# A minibinder against a bacterial thioesterase

The target was a bacterial thioesterase, a member of the enzyme class that hydrolyzes thioester bonds.

Target sequence: MSDNKLTSREDYKRFYPITTRWMDNDFFGHINNVNYYSFFDTTINRFLIETGHGPFKDNTKAFYVVHSSCNYISSIAYPKEIEAGLIAKKIGESSVTYGLGIFIKKANTVSAFGEFVHVYVDRLVNKPLPIPQKIRQTLILVLKESTL

The binding site combined an exposed strand edge with a neighboring helix and loops. The starting design, a 72-residue minibinder, paired its first strand with that edge and laid its first and third helices alongside.

Starting binder sequence: QKTYTFTFSRGQLDMSDEKALKNVERFFKDNGFSDSLMKKYMAKMRAKGGKITFREFLAIFNEAMQEKKAEQ

Computed backbone of the complex, before any changes:
């Protein structure tokens, strides 16, 4: 019964492989810290696209990042095989809070973990909207199970 | 055990806010940027009103990393 840690593989509902590039390494041979934010962003959007909610022809609505954090535990370097773990920690009326973790393949403990908050927005007027029911049902697939 | 947190009020990081500036400055310094490169790219983030989206923040920082690599 985990109290809200995001450091173990078991804390996540889905995993996505992350392709790294030689260019992702910094001067010291480790993946640059900003790339972890890109990995997190890509993972969330890959989840939404693969579950049928991609921004194909109608781009008047979107999720905006309103909060992001990343906790760096240990460094990783190209060409290590890595993957991102995804979980929805909570789903509000217009917002969703995601937990994300970066793992070396087969590792049980994160190399980095973070939290992203998305708000569903009408892009024309920049105002929050309720998350559509179809998207909410998709988010529930990765929603953290309640503890008793 | 380093943590970086960025808040994008209404989807935008406000580069006129002192807390935001300090967080971005720390992020540059911890990634080994010289003061001159850091100031250059923080000025890019402040351009055009000083409010940038998450995607703009990432794009500018990645550009900064490429210039840093070219100087080495």
């Amino acid at each position: 019964m985990s109290d809200n840690k995001l450091t173990s593989r078991e804390d996540y509902k889905r995993f996505y492989p992350i392709t790294t590039r030689w260019m992702d390494n910094d001067f010291f041979g480790h993946i640059n810290n900003v790339n972890y934010y890109s990995f997190f962003d890509t993972t969330i959007n890959r989840f939404l696209i693969e579950t049928g909610h991609g921004p194909f022809k109608d781009n008047t609505k979107a999720f905006y990042v309103v909060h992001s954090s990343c906790n760096y535990i240990s460094s990783i370097a190209y060409p290590k095989e890595i993957e991102a773990g995804l979980i929805a920690k909570k789903i509000g009326e217009s917002s969703v809070t995601y937990g994300l973790g970066i793992f070396i393949k087969k590792a049980n403990t994160v190399s980095a973990f973070g939290e992203f908050v998305h708000v569903y927005v009408d892009r024309l007027v920049n105002k929050p909207l309720p998350i559509p029911q179809k998207i909410r049902q998709t988010l529930i697939l990765v929603l953290k199970e309640s503890t008793l | 055990q380093k943590t970086y947190t960025f808040t994008f009020s209404r989807g935008q990081l406000d580069m006129s806010d002192e807390k935001a500036l300090k967080n971005v400055e720390r992020f540059f310094k911890d990634n080994g940027f010289s003061d001159s490169l850091m100031k250059k790219y923080m000025a890019k983030m402040r351009a055009k009103g000083g409010k940038i989206t998450f995607r703009e923040f990432l794009a500018i920082f990645n550009e900064a990393m490429q210039e840093k690599k070219a100087e080495q």

All structures and binding effects described here were predicted by computation, and none was measured. Each mutant was made from the baseline, the best design so far, and its mutations were kept only if it did better.

## The paired strand and its neighbors

In Y4M/L58F, the binder gave up Tyr4, which packed against target Tyr72 and made backbone hydrogen bonds to Tyr37 and Cys70, and Leu58, which grazed target Val34, Tyr37 and Ser38. Its predicted hold on the target was weaker. No reliable placement emerged, but lost ring packing or crowding by phenylalanine could have contributed.

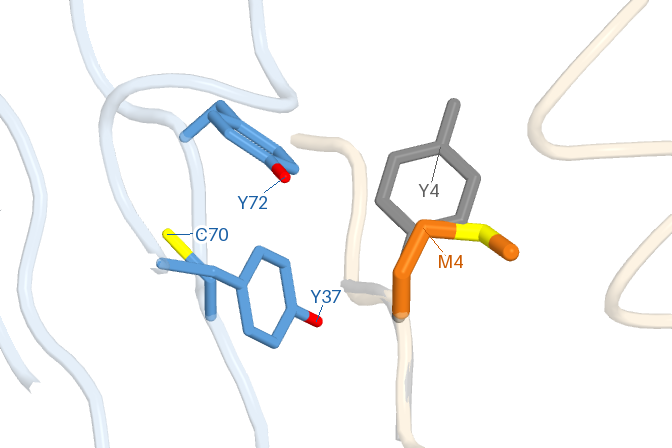
Y4M near target Tyr37, Cys70 and Tyr72, with the old side chain gray, the new one orange and target residues blue. Only one of the repeated predictions is pictured each time, with dashes for its possible hydrogen bonds; the discussion ignores those that don't recur across predictions.

Y4Q/F8Y changed the same tyrosine along with binder Phe8, which lay against target Val65 and Val66 and paired with the Val66 backbone. Predicted binding was much looser than the baseline's, with no dependable pose. Flexible, polar glutamine may have been a poor substitute for a ring against target Tyr72.

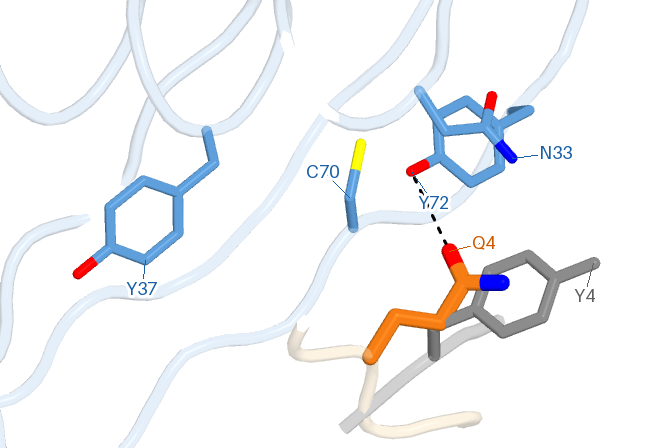
Y4Q near target Tyr37, Cys70 and Tyr72.

F8E/F61V replaced binder Phe8 and Phe61, the latter resting on target Val34. The computed outcome was a large loss of engagement. The complex was too uncertain to read, though a charge beside valines and a smaller cover for Val34 were both plausible costs.

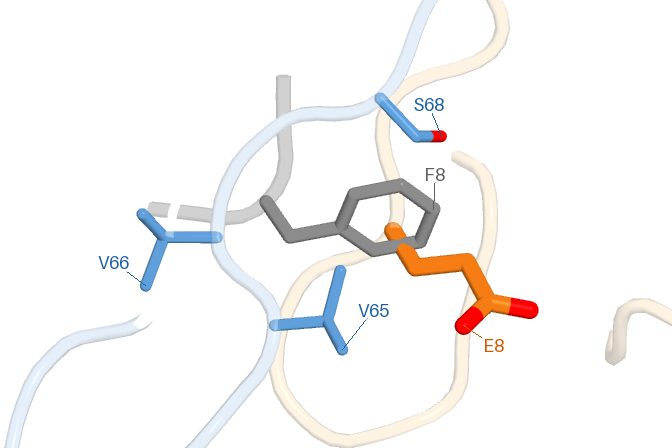
F8E near target Val65, Val66 and Ser68.

K2R/F6P/F54L altered binder Lys2, backbone-paired with target Tyr72; Phe6, paired with target Ser68 and packed on Tyr37; and Phe54, nestled among target Tyr37, Asp41, Val65 and Phe116. Predicted affinity fell sharply, and the binder's position became uncertain. Proline lacks the backbone NH used in strand pairing, and leucine may have underfilled the Phe54 pocket.

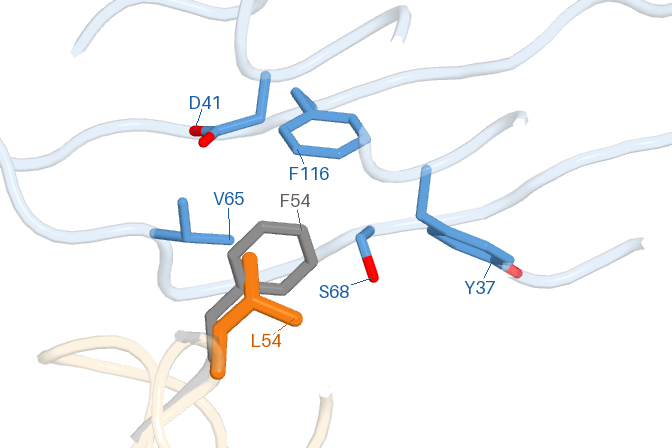
F54L near target Tyr37, Val65 and Phe116, with the mutant laid onto the earlier pose.

K2R/F6D again changed the binder residues paired with target Tyr72 and Ser68. Modelled association was disfavored relative to the baseline, and no convincing pose was found. Aspartate suits strands poorly and probably could not replace a ring against target Tyr37.

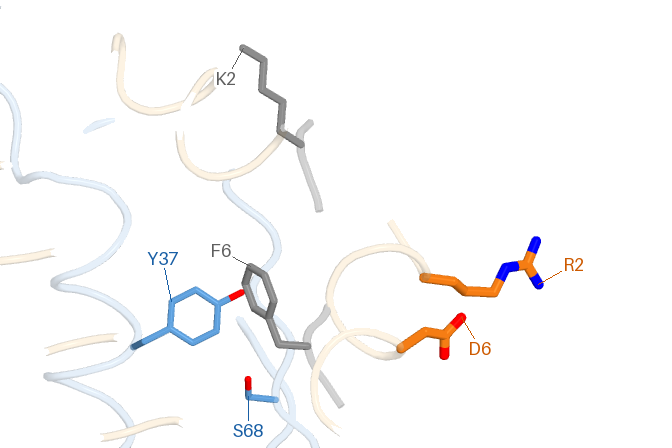
K2R/F6D with target Tyr37 and Ser68, the mutant laid onto the earlier pose.

K2N/F8Y altered binder Lys2, opposite target Tyr72, and Phe8, over target Val65 and Val66. The mutant was predicted to be a much stronger binder and became the baseline. Asn2 kept the backbone bond and added packing on Tyr72, while Tyr8 preserved the contacts of phenylalanine. Neither mutation could be credited alone, but F8Y's presence here cast suspicion on Y4Q in the earlier pairing.

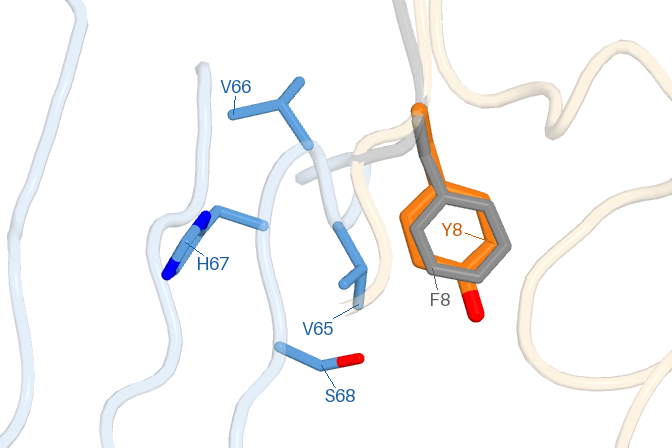
F8Y near target Val65, Val66, His67 and Ser68.

## The third helix and the loop after the strand

Y8F/F54V/K69R changed binder Tyr8 on the target's valines, Phe54 in its pocket, and Lys69, hydrogen-bonded to the backbone of target Asn25. The predicted hold was far weaker, without a trustworthy pose. Because the starting design had docked with Phe8, the much smaller Val54 was a likelier suspect than that reversion.

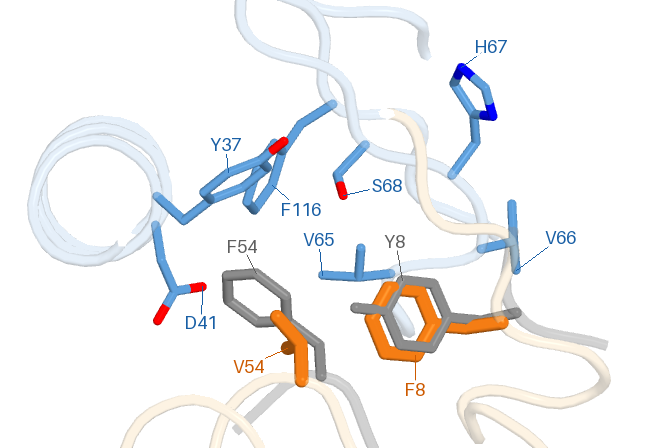
Y8F/F54V near target Tyr37, Val65, Val66 and Phe116.

L58I/N62K/M65E changed binder Leu58 and Asn62, both only brushing the target helix around Val34, and Met65, packed on target Asn32. Computed binding was tighter, and all three mutations entered the baseline. Ile58 packed on target Val34 and Tyr37. Lys62 reached target Val34 and Asn35 and hydrogen-bonded to Ser38, despite the like charge of Arg21 nearby, while Glu65 stayed on Asn32.

Elsewhere, binder Tyr8 gained packing on target His67 and a hydrogen bond to Ser68, and binder Arg10 bonded to the backbone of target Asn126. Closer seating of the helix may have explained the gain.

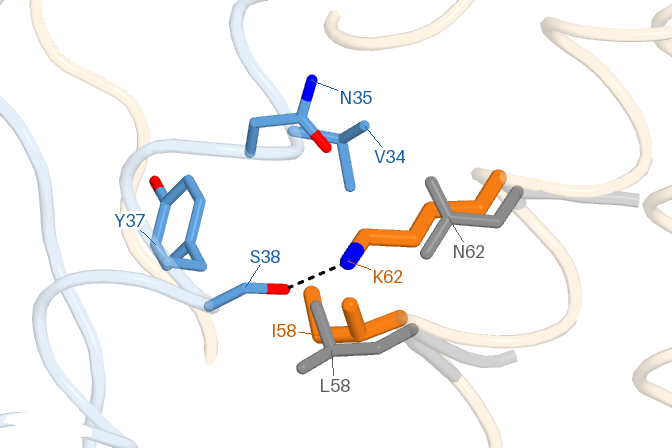
L58I/N62K near target Val34, Asn35, Tyr37 and Ser38.

R10N/S16N/E65A replaced binder Arg10, bonded to target Asn126; Ser16, which had no steady target contact; and Glu65, on target Asn32. The predicted result was a loss of engagement. Asn10 only skimmed target Tyr64 and Asn126, Asn16 made no lasting contact, and Ala65 scarcely reached Asn32. That thinner packing may have mattered, even though binder Lys69 gained contacts with target Trp22 and Asp26.

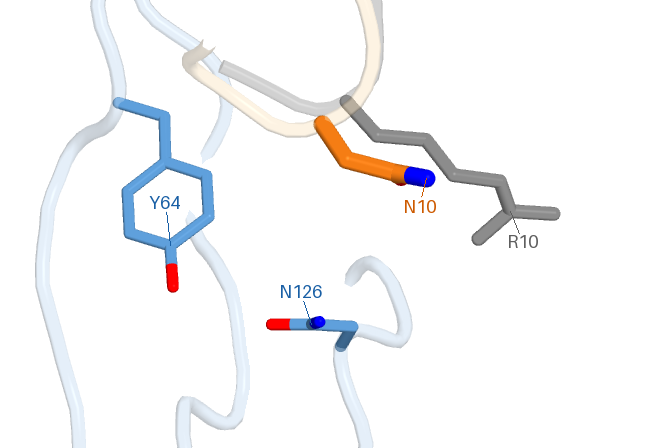
R10N near target Tyr64 and Asn126.

## The aromatic surface around target Tyr37

N2P/Y4R/F6Y changed binder Asn2 and Tyr4, both against target Tyr72, and Phe6, against target Tyr37. Modelled affinity dropped steeply. Arg4 and Tyr6 kept their predecessors' contacts, but Pro2 lost the backbone bond to Tyr72. Binder Gln1 gained packing there, while binder Arg10 and Phe27 lost contact with target Asn126 and Tyr37, respectively. Proline may have frayed the end of the strand pairing.

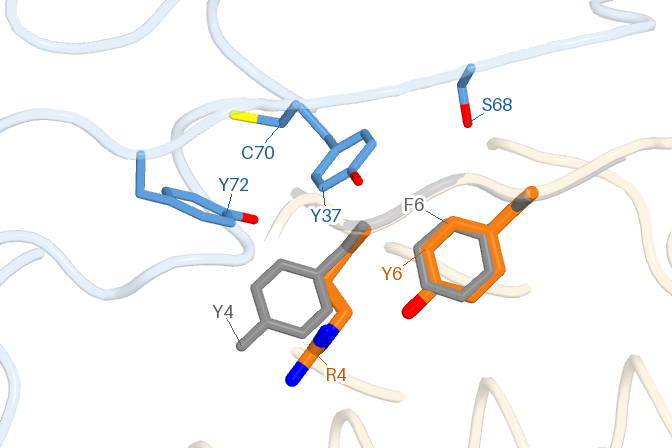
Y4R/F6Y near target Tyr37, Ser68, Cys70 and Tyr72.

F6L/F54Y/K62T altered binder Phe6 and Phe54, both on target Tyr37, and Lys62, bonded to target Ser38. Predicted association was strongly disfavored, and no credible complex formed. The pocket may have had no room for a hydroxyl, although shortening the other two side chains could also have been responsible.

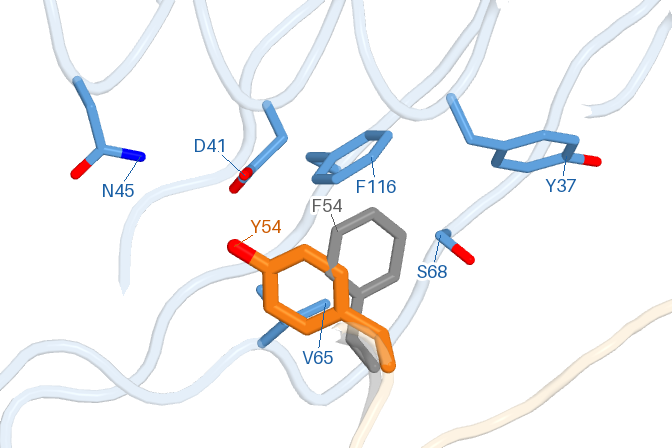
F54Y near target Tyr37, Asp41 and Phe116, with the mutant laid onto the earlier pose.

Y8W/F61W enlarged binder Tyr8, spanning target Val65 to Ser68, and Phe61, on target Val34. The mutant was computed to be a far weaker binder, and it docked differently. Trp8 packed on target Lys13 and bonded to the Leu141 backbone, while Trp61 met target Gln137. One or both indoles may have been too bulky for the original site.

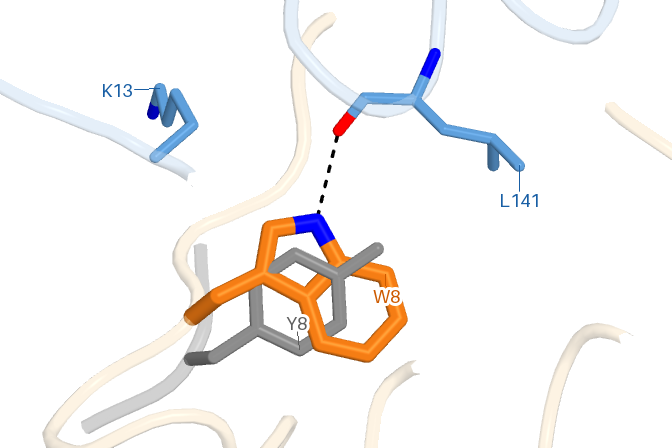
Y8W near target Lys13 and Leu141, with the old binder laid onto the new pose.

F54G/R55E removed the binder's pocket-filling ring and reversed the charge of Arg55, which formed a salt bridge with target Asp41. The modelled hold was much weaker, with no reliable pose. An empty pocket, a helix loosened by glycine and repulsion from Asp41 were all reasonable explanations.

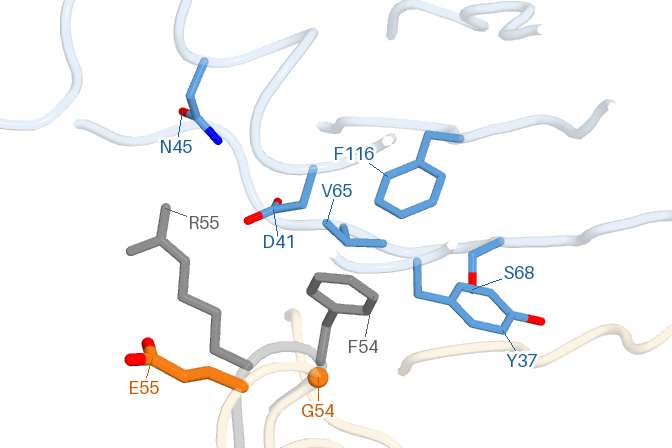
F54G/R55E near target Tyr37, Asp41, Val65 and Phe116.

## The rim and the strand edge

Y8I/N31E/Q72V changed binder Tyr8 on the strand edge, Asn31, hydrogen-bonded to target Asn33, and Gln72, packed on target Phe27. Predicted binding was far looser, and the placement was unresolved. Isoleucine probably covered less of the strand than a ring and offered target Ser68 no hydroxyl, but its share of the loss was unknown.

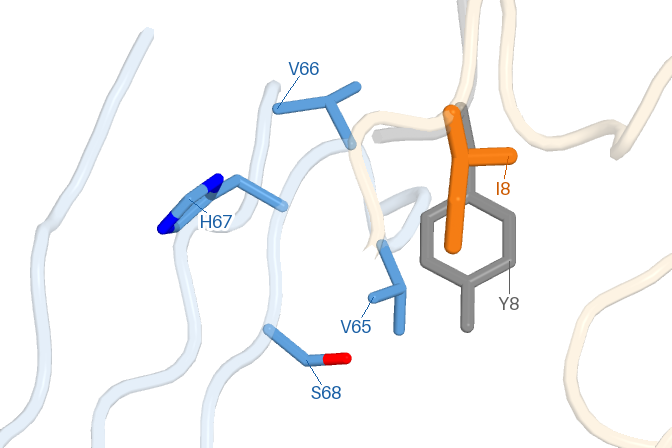
Y8I near target Val65, Val66, His67 and Ser68.

R10G/F61Y replaced binder Arg10, bonded to the backbone of target Asn126, and Phe61, on target Val34. Computed engagement improved, making this mutant the baseline. Gly10 only grazed target Tyr64, and Tyr61 still packed on Val34. These contacts did not explain the gain, but they suggested that the Arg10 bond was dispensable and had not by itself decided the fate of R10N/S16N/E65A.

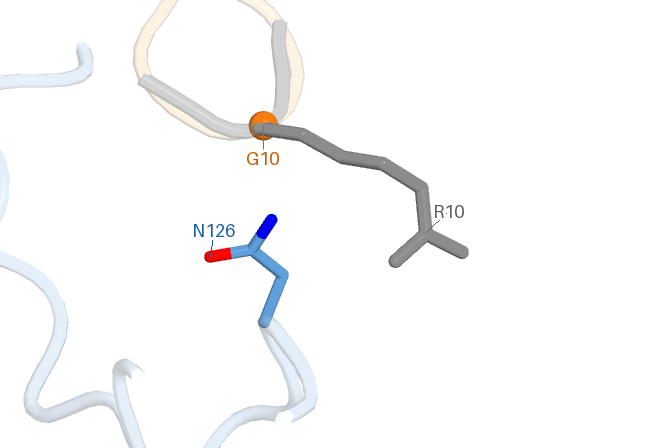
R10G near target Asn126.

T3D/E65Q altered binder Thr3, packed against and hydrogen-bonded to target Asn71, and Glu65, on target Asn32. A large loss of affinity was predicted, with no dependable pose. Threonine favors strands and aspartate does not, so weakened pairing was plausible, though Gln65 could not be excluded.

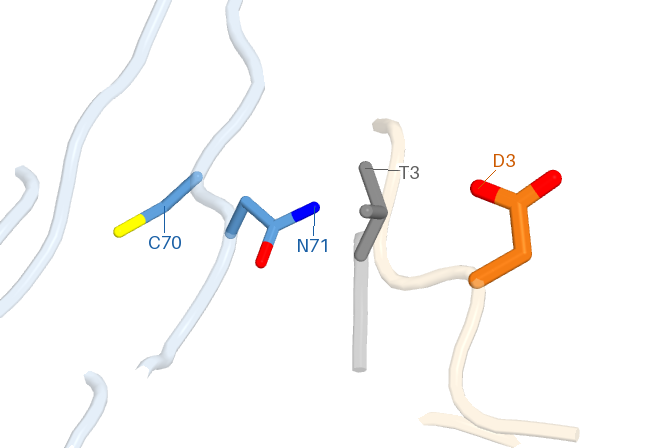
T3D near target Cys70 and Asn71, with the mutant laid onto the earlier pose.

Y4L/F54G removed the binder rings lying on target Tyr72 and in the pocket by target Phe116. Modelled association was heavily disfavored. Leu4 kept its backbone bonds but no longer packed on Tyr72, and Gly54 made no steady contact. The third helix gained contacts with target Asn32, Val34 and Ser38, while binder Lys62 and Gln66 lost hydrogen bonds to target Ser38 and Met23. The new contacts apparently could not replace the rings.

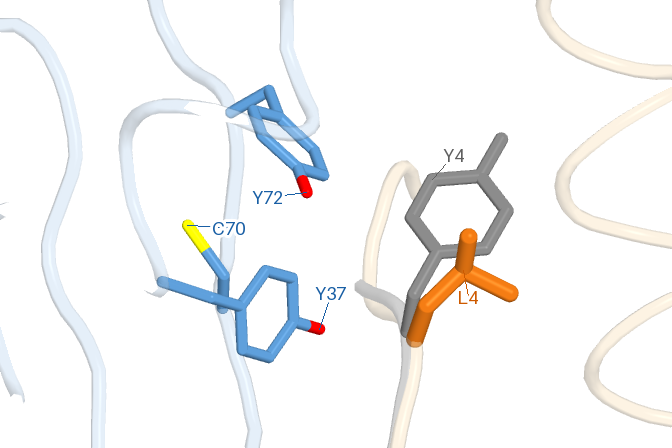
Y4L near target Tyr37, Cys70 and Tyr72.

## The complete interface

The best design carried K2N/F8Y/R10G/L58I/F61Y/N62K/M65E. It was predicted to bind far better than the starting design, with a confidently modelled interface.

Final binder sequence: QNTYTFTYSGGQLDMSDEKALKNVERFFKDNGFSDSLMKKYMAKMRAKGGKITFREFIAIYKEAEQEKKAEQ

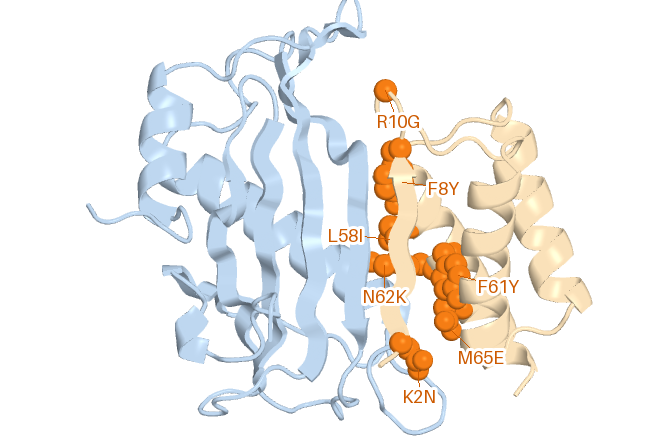
The final complex, with the target pale blue, the binder pale orange and side chains that differ from the start shown as orange spheres.

Because mutations always came in groups, preferences at single positions remained inferences. The predictions favored an unbroken binder strand paired with target Val66, Ser68, Cys70 and Tyr72, carrying Asn2, Thr3 and the aromatic series Tyr4, Phe6 and Tyr8. They also favored binder Phe54 in the pocket by target Tyr37, Val65 and Phe116, with a positive residue at 55 facing target Asp41. Every mutant that replaced Tyr4, Phe6 or Phe54 fared worse.

Around target Val34, the favored binder offered hydrophobic packing from Phe27 and Ile58, a single aromatic ring at 61, and Lys62 reaching target Ser38. Polar side chains at binder positions 31, 65, 66 and 69 lined the rim. The predictions argued against proline or acidic residues in the paired strand, a smaller residue at 54, an acid facing target Asp41, and tryptophan at both 8 and 61.